# Fitting an antibody to a helical face of a plant 14-3-3 protein

A surface of helices lined with leucine, isoleucine and phenylalanine, and interrupted by charged side chains, poses a double problem. A binder must cover the greasy parts closely, yet compensate any polar group it strips of water. Here that surface belonged to a 14-3-3 protein from land plants, and the binder was an antibody Fv.

Target sequence: MKGDYHRYLAEFKTGAERKEAAESTLSAYKSAQDIATAELAPTHPIRLGLALNFSVFYYEILNSPDRACNLAKQAFDEAIAELDTLGEESYKDSTLIIFFIAVET

Starting Fv: VH: DVHLQESGPGLVKPSQSLSLTCYVTGYSIASRMLVTWIRQFPGNKLEWMGYISTTGNTNYNPSLKNRISITRDTSKNQFFLKLNSVTAEDTASYYCAALIRERGTTFHYWGQGTTLTVSS VL: QIVLTQSPAIMSASPGEKVTLTCSASSTVRIGGFYWYQQKPGSSPKLWIYSASNLSSGVPARFSGSGSGTSYSLTISSLEAEDGASYFCHQLEVDLQTFGGGTKLEIK

The two are predicted to dock like this:
Amino acid sequence: MKGDYHRYLAEFKTGAERKEAAESTLSAYKSAQDIATAELAPTHPIRLGLALNFSVFYYEILNSPDRACNLAKQAFDEAIAELDTLGEESYKDSTLIIFFIAVET
Amino acid sequence: DVHLQESGPGLVKPSQSLSLTCYVTGYSIASRMLVTWIRQFPGNKLEWMGYISTTGNTNYNPSLKNRISITRDTSKNQFFLKLNSVTAEDTASYYCAALIRERGTTFHYWGQGTTLTVSS
Amino acid sequence: QIVLTQSPAIMSASPGEKVTLTCSASSTVRIGGFYWYQQKPGSSPKLWIYSASNLSSGVPARFSGSGSGTSYSLTISSLEAEDGASYFCHQLEVDLQTFGGGTKLEIK
């Protein structure tokens, strides 16, 4: 099943199929972002990791550096605001993810 | 197996520019890699020089900002450091170091370093 | 600029002793962005402790890290001969990263 999926992807190299895959990936990222924003704190490692990956997708795949930067900045600002109100021990594992987000803004 | 190796001229005269290359093997630098240049002076003090991010954003130590440039060439899988107008105070061992984020884990790699002497 | 101060610059101790190395910061450092490096002569620095208290892979359990804010420590509960090295503290900020001046730990 997964091996067949990899072969399938290698066989499709048309621009239309790349665009459709990118649009499907974008839709998946937006859905995941909505869930993470509703259910997880701004400093949660899953929410931050998603924001980082989504920002990279905008930059590398959609060639949208402005959207990538804005998404990264929003995630960073929200995380910093929560960190300033909460104890560092609760979020020490997220600090490096926040750093990765910050360097891309 | 990610590996970083610095390379440079070994000796540079005062007022010239220092150019160093960081060779990366085992990982594509077009992916999620942040590269930092760090130098270690005689007497072992370490100084952060600056970084280049995954998307090419750079940030430099303010003490070096007017003299330093960090760039990359993804087709060669290489990073570069240029430091202008060097003096004897720039004599140091120079390291490139990488932060790579994969599957929720951050990996730290350092090159072996290359020594640069600035001498008239 | 956050200045990290390590004192003394050189420390001697015998195998079996408890050793504590300190690092003071001129302003608050987030514990998640605070690191310790070990460096032996002829080698590059190695990440030893990350996020103030987490041991890197392969670091012996006799090492521990603690602290927050402006005061951090690395402790070796029972010194071994192989622990002789220079130890550097490091803080990770977007705008400016800094290292301490290091403490060279010499084995008697």

Every structure and outcome below was a prediction of the interface, and none was measured in a laboratory. H: and L: mark the antibody's heavy and light chains, each numbered sequentially, and target residues carry no prefix. Each mutant was made from, and compared with, the best design so far, called the baseline.

## CDR-H2 and the light-chain loops

The first mutant had glutamate in place of H:Thr54, in CDR-H2. The starting Fv had no reliable pose, so the threonine had no assignable partners. The edit weakened the predicted association. The mutant could not be placed reliably either, leaving no contacts to explain the loss.

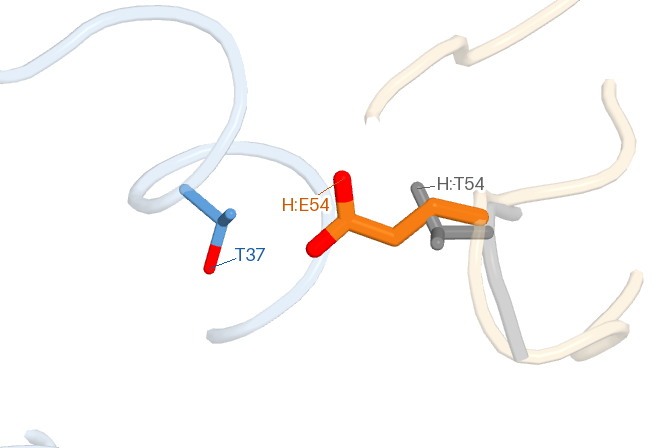
Glutamate in place of H:Thr54, superposed with target Thr37 in view; the old side chain is gray, the new one orange and the target's residues blue. These views use one predicted model apiece and draw its polar contacts as dashes; the discussion ignores those that don't recur across predictions.

Next came threonine in place of L:Ala52, in CDR-L2, again with no known contacts to lose. This mutant showed a gain in predicted affinity and became the baseline. The Fv now had a credible pose, although the threonine only grazed Lys92. So light a contact hardly explained the gain, and an effect on the loop's shape was one possibility.

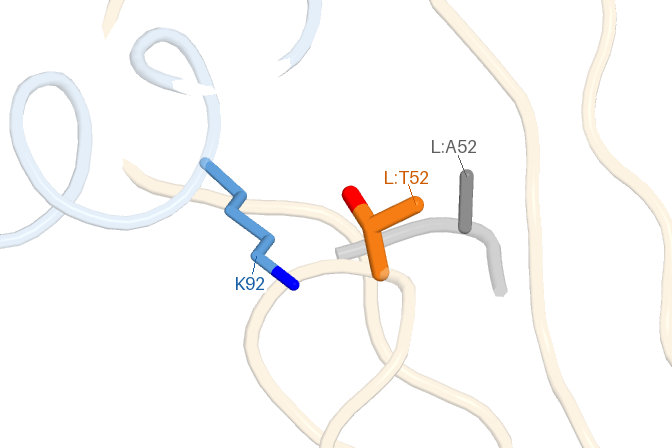
Threonine in place of L:Ala52, shown with Lys92.

Valine was then tried in place of L:Ile31, a CDR-L1 residue that lay against Phe76, Ile80, Ile98 and Phe99. Predicted binding went down, and the pose became uncertain again. Valine is one carbon shorter, and that reach was probably needed to fill this hydrophobic patch.

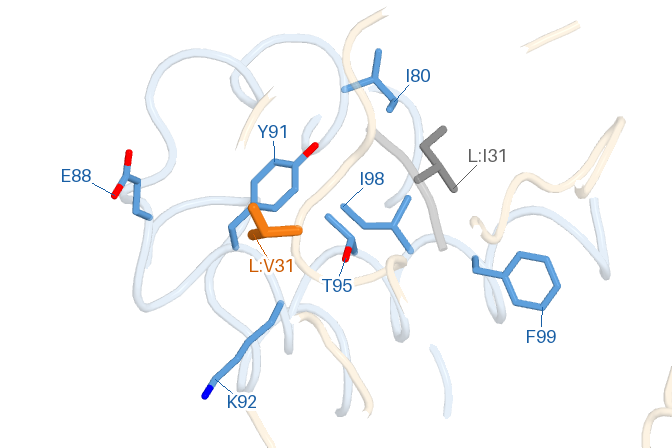
Valine in place of L:Ile31, overlaid among Ile80, Thr95, Ile98 and Phe99.

The next mutant paired lysine in place of H:Asn57 with leucine in place of L:Gly33. The asparagine, in CDR-H2, had hydrogen-bonded to the backbone of Val103 and Glu104, while the glycine, in CDR-L1, had only brushed Thr95. The computed outcome was positive for binding, and both edits were carried forward. The lysine kept the bond to the Glu104 backbone and packed against that residue, and the leucine covered Thr95, Leu96 and Phe99. Nearby, L:Ile31 traded Ile80 for Thr95. Extra nonpolar burial and a positive charge beside an acid were both plausible benefits, but their shares could not be separated.

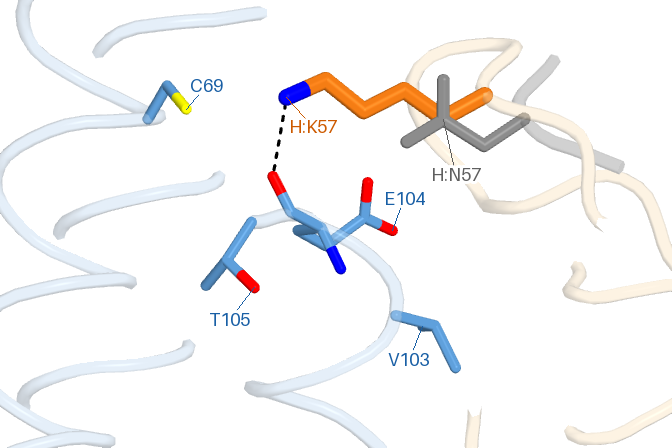
Lysine in place of H:Asn57, shown with Val103, Glu104 and Thr105.

## CDR-H3 and the polar rim

Threonine was put in place of H:Gly104, a CDR-H3 residue with no lasting contact. With this edit, binding was predicted to improve greatly, and the mutant became the baseline. The threonine rested on Pro45 and Ile46. H:Arg101 also gained a hydrogen bond to Asn53 and L:Val94 reached Phe99, though H:Thr54 lost its bonds to Glu104. A small branched side chain probably supplied missing packing while steadying a loop that glycine had left flexible.

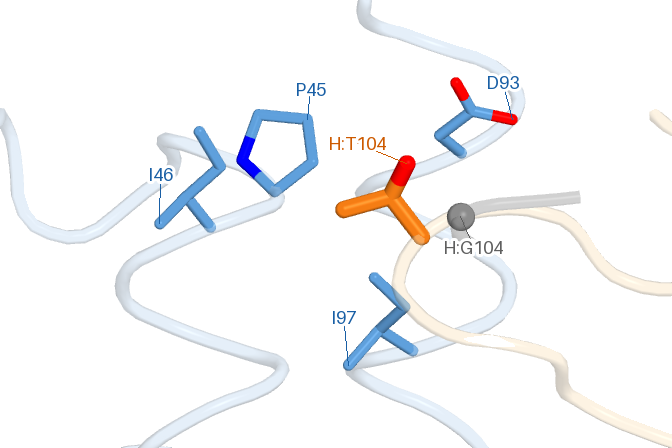
Threonine in place of H:Gly104, superposed beside Pro45 and Ile46.

Valine in place of H:Thr55 came together with leucine in place of H:Thr105. H:Thr55, in CDR-H2, had packed against Val56, Tyr59 and Glu104 and hydrogen-bonded to the last, whereas H:Thr105, in CDR-H3, had just skimmed Asp93. The pair strongly disfavored binding in the model. Valine stayed against Tyr59 and Glu104 but left Val56 and bonded to Glu104 only through its backbone, and the leucine found no stable partner. Losing the hydroxyl beside the acid may have been costly, even with H:Thr54 bonding to it again, but either edit could have been responsible.

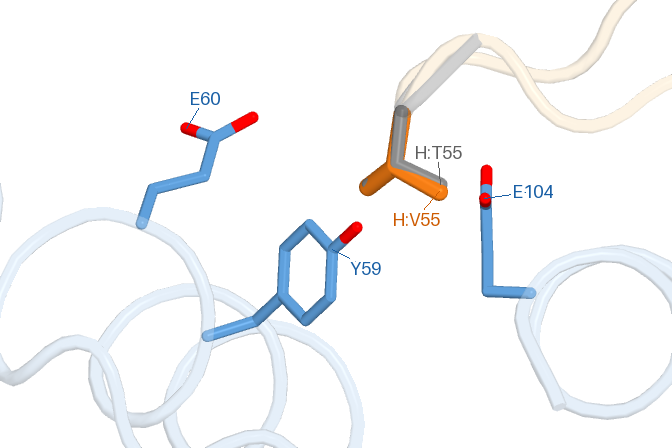
Valine in place of H:Thr55, superposed with Tyr59, Glu60 and Glu104.

Aspartate then went in place of L:Asn54, which leaned on Lys92 from CDR-L2. Relative to the baseline, this greatly weakened the predicted association. The aspartate did form a salt bridge with Lys92, but L:Ile31 came away from Phe76, Thr95 and Ile98. An ion pair at the rim competes with water and often yields little, apparently too little here to offset the lost packing.

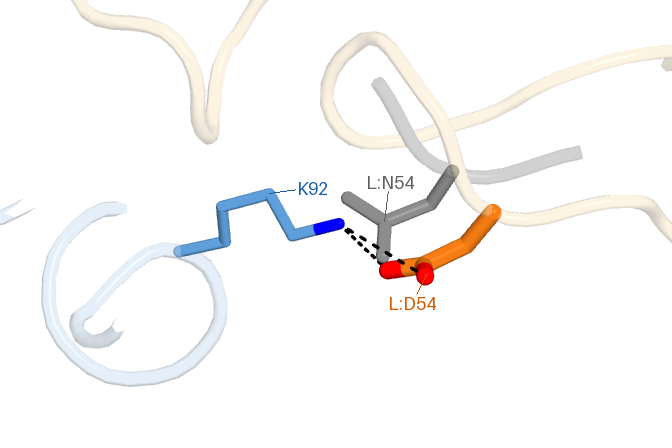
Aspartate in place of L:Asn54, shown with Lys92.

Another mutant changed CDR-H2 twice, with leucine in place of H:Tyr51 and glutamine in place of H:Lys57. The tyrosine had covered Phe99 and Val103. The lysine by now lay along Tyr59 and held Glu104 through a salt bridge and a bond to its backbone. The result was a large loss in predicted affinity. The Fv shifted, and neither new residue kept a steady hold on the target. Removing an aromatic ring and a charge together left their separate costs unknown.

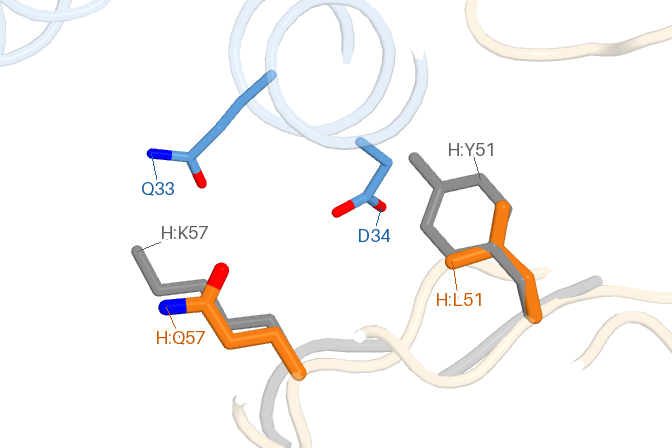
Glutamine in place of H:Lys57 and leucine in place of H:Tyr51, superposed with Gln33 and Asp34 in view.

Aspartate in place of H:Thr55 was combined with tyrosine in place of L:Leu92. The threonine had sat among Val56, Tyr59 and Glu104, and the CDR-L3 leucine had made only glancing contact with Phe99. Predicted binding fell steeply, and no dependable pose remained. A carboxylate could have repelled Glu104, or the tyrosine could have crowded the interface.

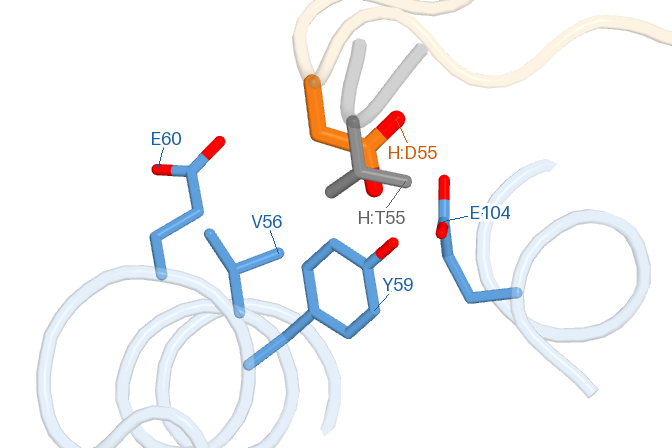
Aspartate in place of H:Thr55, overlaid among Val56, Tyr59, Glu60 and Glu104.

## The phenylalanine patches and their borders

The next pair was arginine in place of H:Leu99 and proline in place of L:Ser51. The leucine, in CDR-H3, had packed against Phe99 and Phe100, and the serine, in CDR-L2, against Lys92. The computed outcome was strongly negative for binding, and the Fv could no longer be placed with confidence. Burying a charge in a leucine's niche is usually expensive, but proline might equally have distorted its loop.

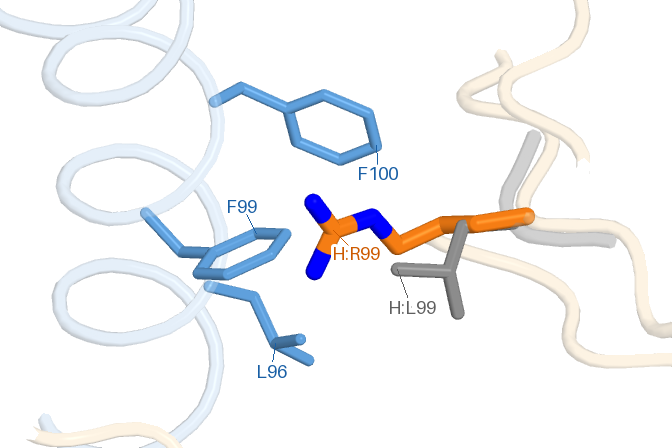
Arginine in place of H:Leu99, overlaid with Leu96, Phe99 and Phe100.

Lysine was tried in place of L:Arg30, which rested on Phe76 from CDR-L1. Binding was predicted to stay about the same, and the baseline was kept. The lysine left Phe76 and lightly touched Ile80 and Leu83, while H:Thr55 picked up Glu60. This suggested that a long, flexible, basic side chain sufficed, and that its contact with Phe76 mattered little.

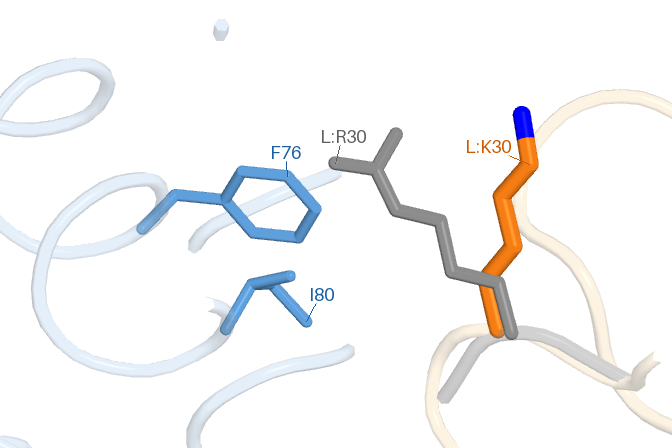
Lysine in place of L:Arg30, shown with Phe76 and Ile80.

Tyrosine in place of H:Thr104 was paired with glycine in place of L:Leu92, replacing the residues that sat on Pro45 and Ile46 and at the edge of Phe99, respectively. Together they heavily disfavored modelled binding. The tyrosine kept Ile46 but exchanged Pro45 for Gly49, the glycine still grazed Phe99, and L:Ile31 lost Thr95. The ring may have been too bulky, or the glycine may have loosened CDR-L3.

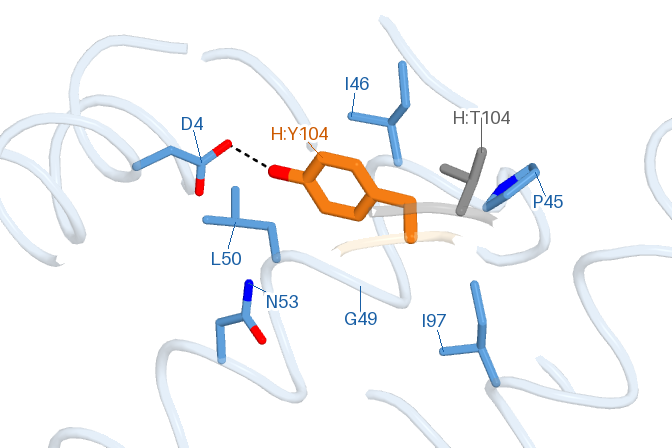
Tyrosine in place of H:Thr104, shown with Pro45, Ile46 and Gly49.

Alanine in place of H:Lys57 tested, on its own, the residue that lay on Tyr59 and paired with Glu104. It sharply weakened the predicted association and left the pose unresolved. Alanine offers neither reach nor charge, and the lysine probably relied on both, in keeping with the poorer showing of the glutamine-containing mutant.

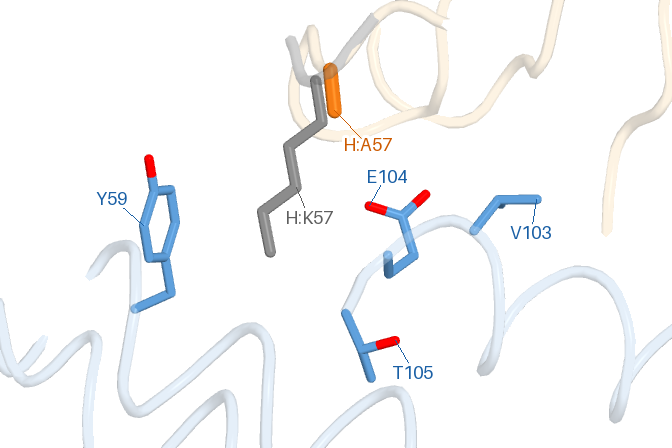
Alanine in place of H:Lys57, shown with Tyr59, Val103, Glu104 and Thr105.

Glycine was restored in place of H:Thr104, alongside histidine in place of L:Val94. The threonine had covered Pro45 and Ile46, and the CDR-L3 valine Phe99, Ala102 and Val103. This mutant suffered a large loss in computed affinity and had no trustworthy pose. Undoing the earlier threonine gain probably contributed, so the cost of a larger, more polar ring at L:94 remained unknown.

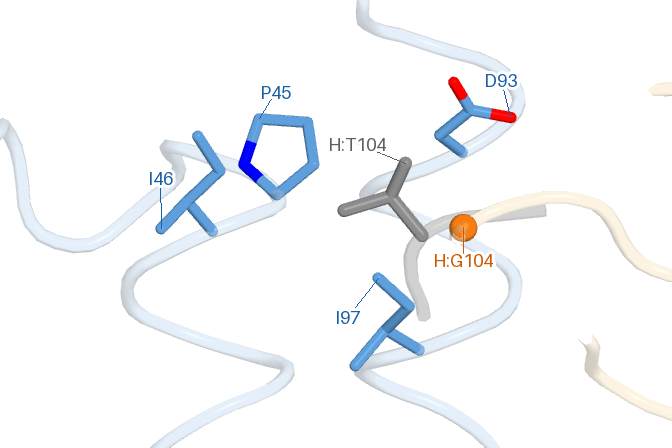
Glycine in place of H:Thr104, overlaid beside Pro45 and Ile46.

## Along CDR-L1

Leucine went in place of L:Tyr35, whose only contact was a faint one with Leu96. Predicted binding dropped a long way. The leucine made no persistent contact, L:Ile31 lost Phe76 and Thr95, and H:Leu34 lost Phe100, although CDR-H2 gained contacts. The tyrosine had probably been supporting the neighboring loops, a role that its own contact understated.

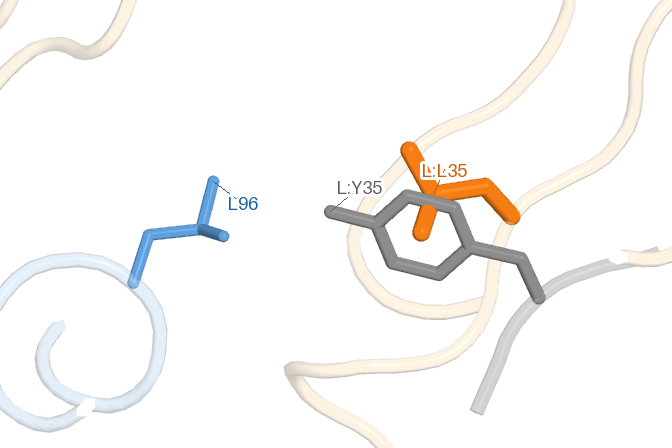
Leucine in place of L:Tyr35, shown with Leu96.

Valine in place of L:Ile31 was tried again on the newer baseline, where the isoleucine touched Phe76, Thr95, Ile98 and Phe99. The computed outcome was heavily negative for binding. The valine lay against Glu88 and Lys92 instead, its backbone hydrogen-bonded to Glu88. As before, the shorter side chain seemed unable to hold the hydrophobic patch, and polar neighbors were a poor substitute.

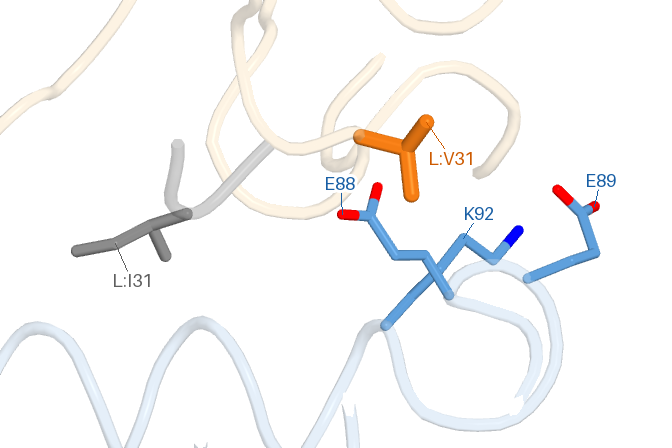
Valine in place of L:Ile31, superposed with Glu88, Glu89 and Lys92.

Tyrosine was also put in place of L:Arg30, the residue resting on Phe76. With it, binding was predicted to weaken greatly. The ring packed against Ile80, Leu83 and Thr95, but L:Ile31 lost Phe76 and Thr95, and H:Leu99 lost Phe99. Unlike the flexible lysine, the rigid ring appeared to make its contacts at the expense of more valuable ones.

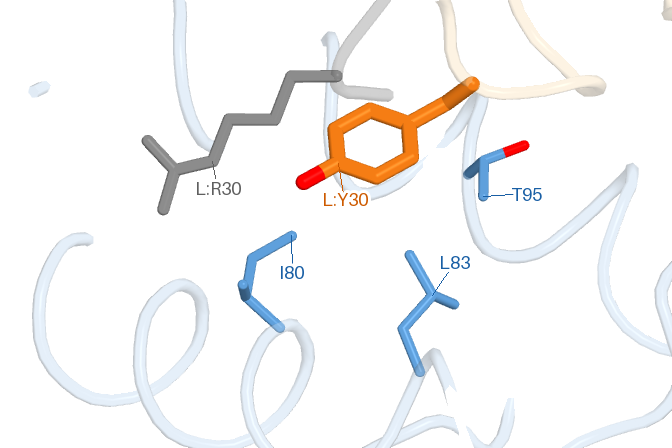
Tyrosine in place of L:Arg30, superposed with Ile80, Leu83 and Thr95.

## What the site asks of a binder

The best design carried L:Thr52, L:Leu33, H:Lys57 and H:Thr104. It had a confidently modelled interface and was predicted to bind far better than the starting Fv.

Best Fv: VH: DVHLQESGPGLVKPSQSLSLTCYVTGYSIASRMLVTWIRQFPGNKLEWMGYISTTGKTNYNPSLKNRISITRDTSKNQFFLKLNSVTAEDTASYYCAALIRERTTTFHYWGQGTTLTVSS VL: QIVLTQSPAIMSASPGEKVTLTCSASSTVRIGLFYWYQQKPGSSPKLWIYSTSNLSSGVPARFSGSGSGTSYSLTISSLEAEDGASYFCHQLEVDLQTFGGGTKLEIK

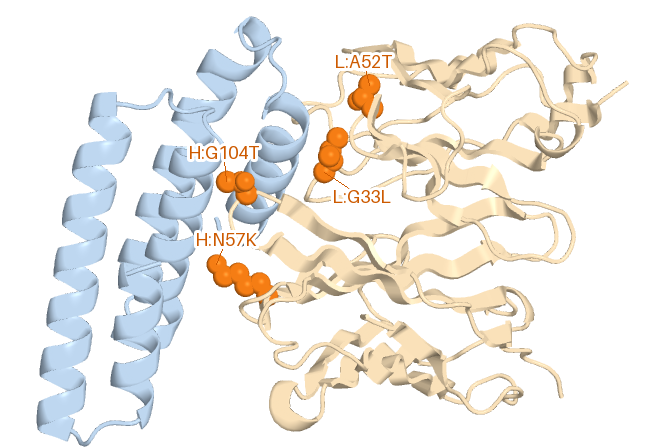
The final complex, with the target pale blue, the binder pale orange and the side chains that differ from the start as orange spheres.

The predictions favored close nonpolar cover of the helix bearing Leu96, Phe99, Phe100 and Val103, supplied by L:Ile31, L:Leu33, L:Val94, H:Leu34, H:Tyr51, H:Leu99 and H:Thr106. Of these, only L:Ile31 was tested alone, and it needed isoleucine's full length. In CDR-H3, a compact threonine at H:104 suited Pro45 and Ile46, while H:Arg101 bonded to Asn53. The target's Glu104 was best met by lysine at H:57, with hydrogen bonds from H:Ser53 and H:Thr55. The models also preferred threonine at L:52, neutral asparagine at L:54, a supporting tyrosine at L:35, and arginine or lysine at L:30.

They disfavored shortening L:Ile31 or H:Lys57 and, less certainly because those edits came in pairs, placing charge on the phenylalanines or an acid beside Glu104. Above all, they argued against any new salt bridge or aromatic contact that came at the price of the central hydrophobic packing.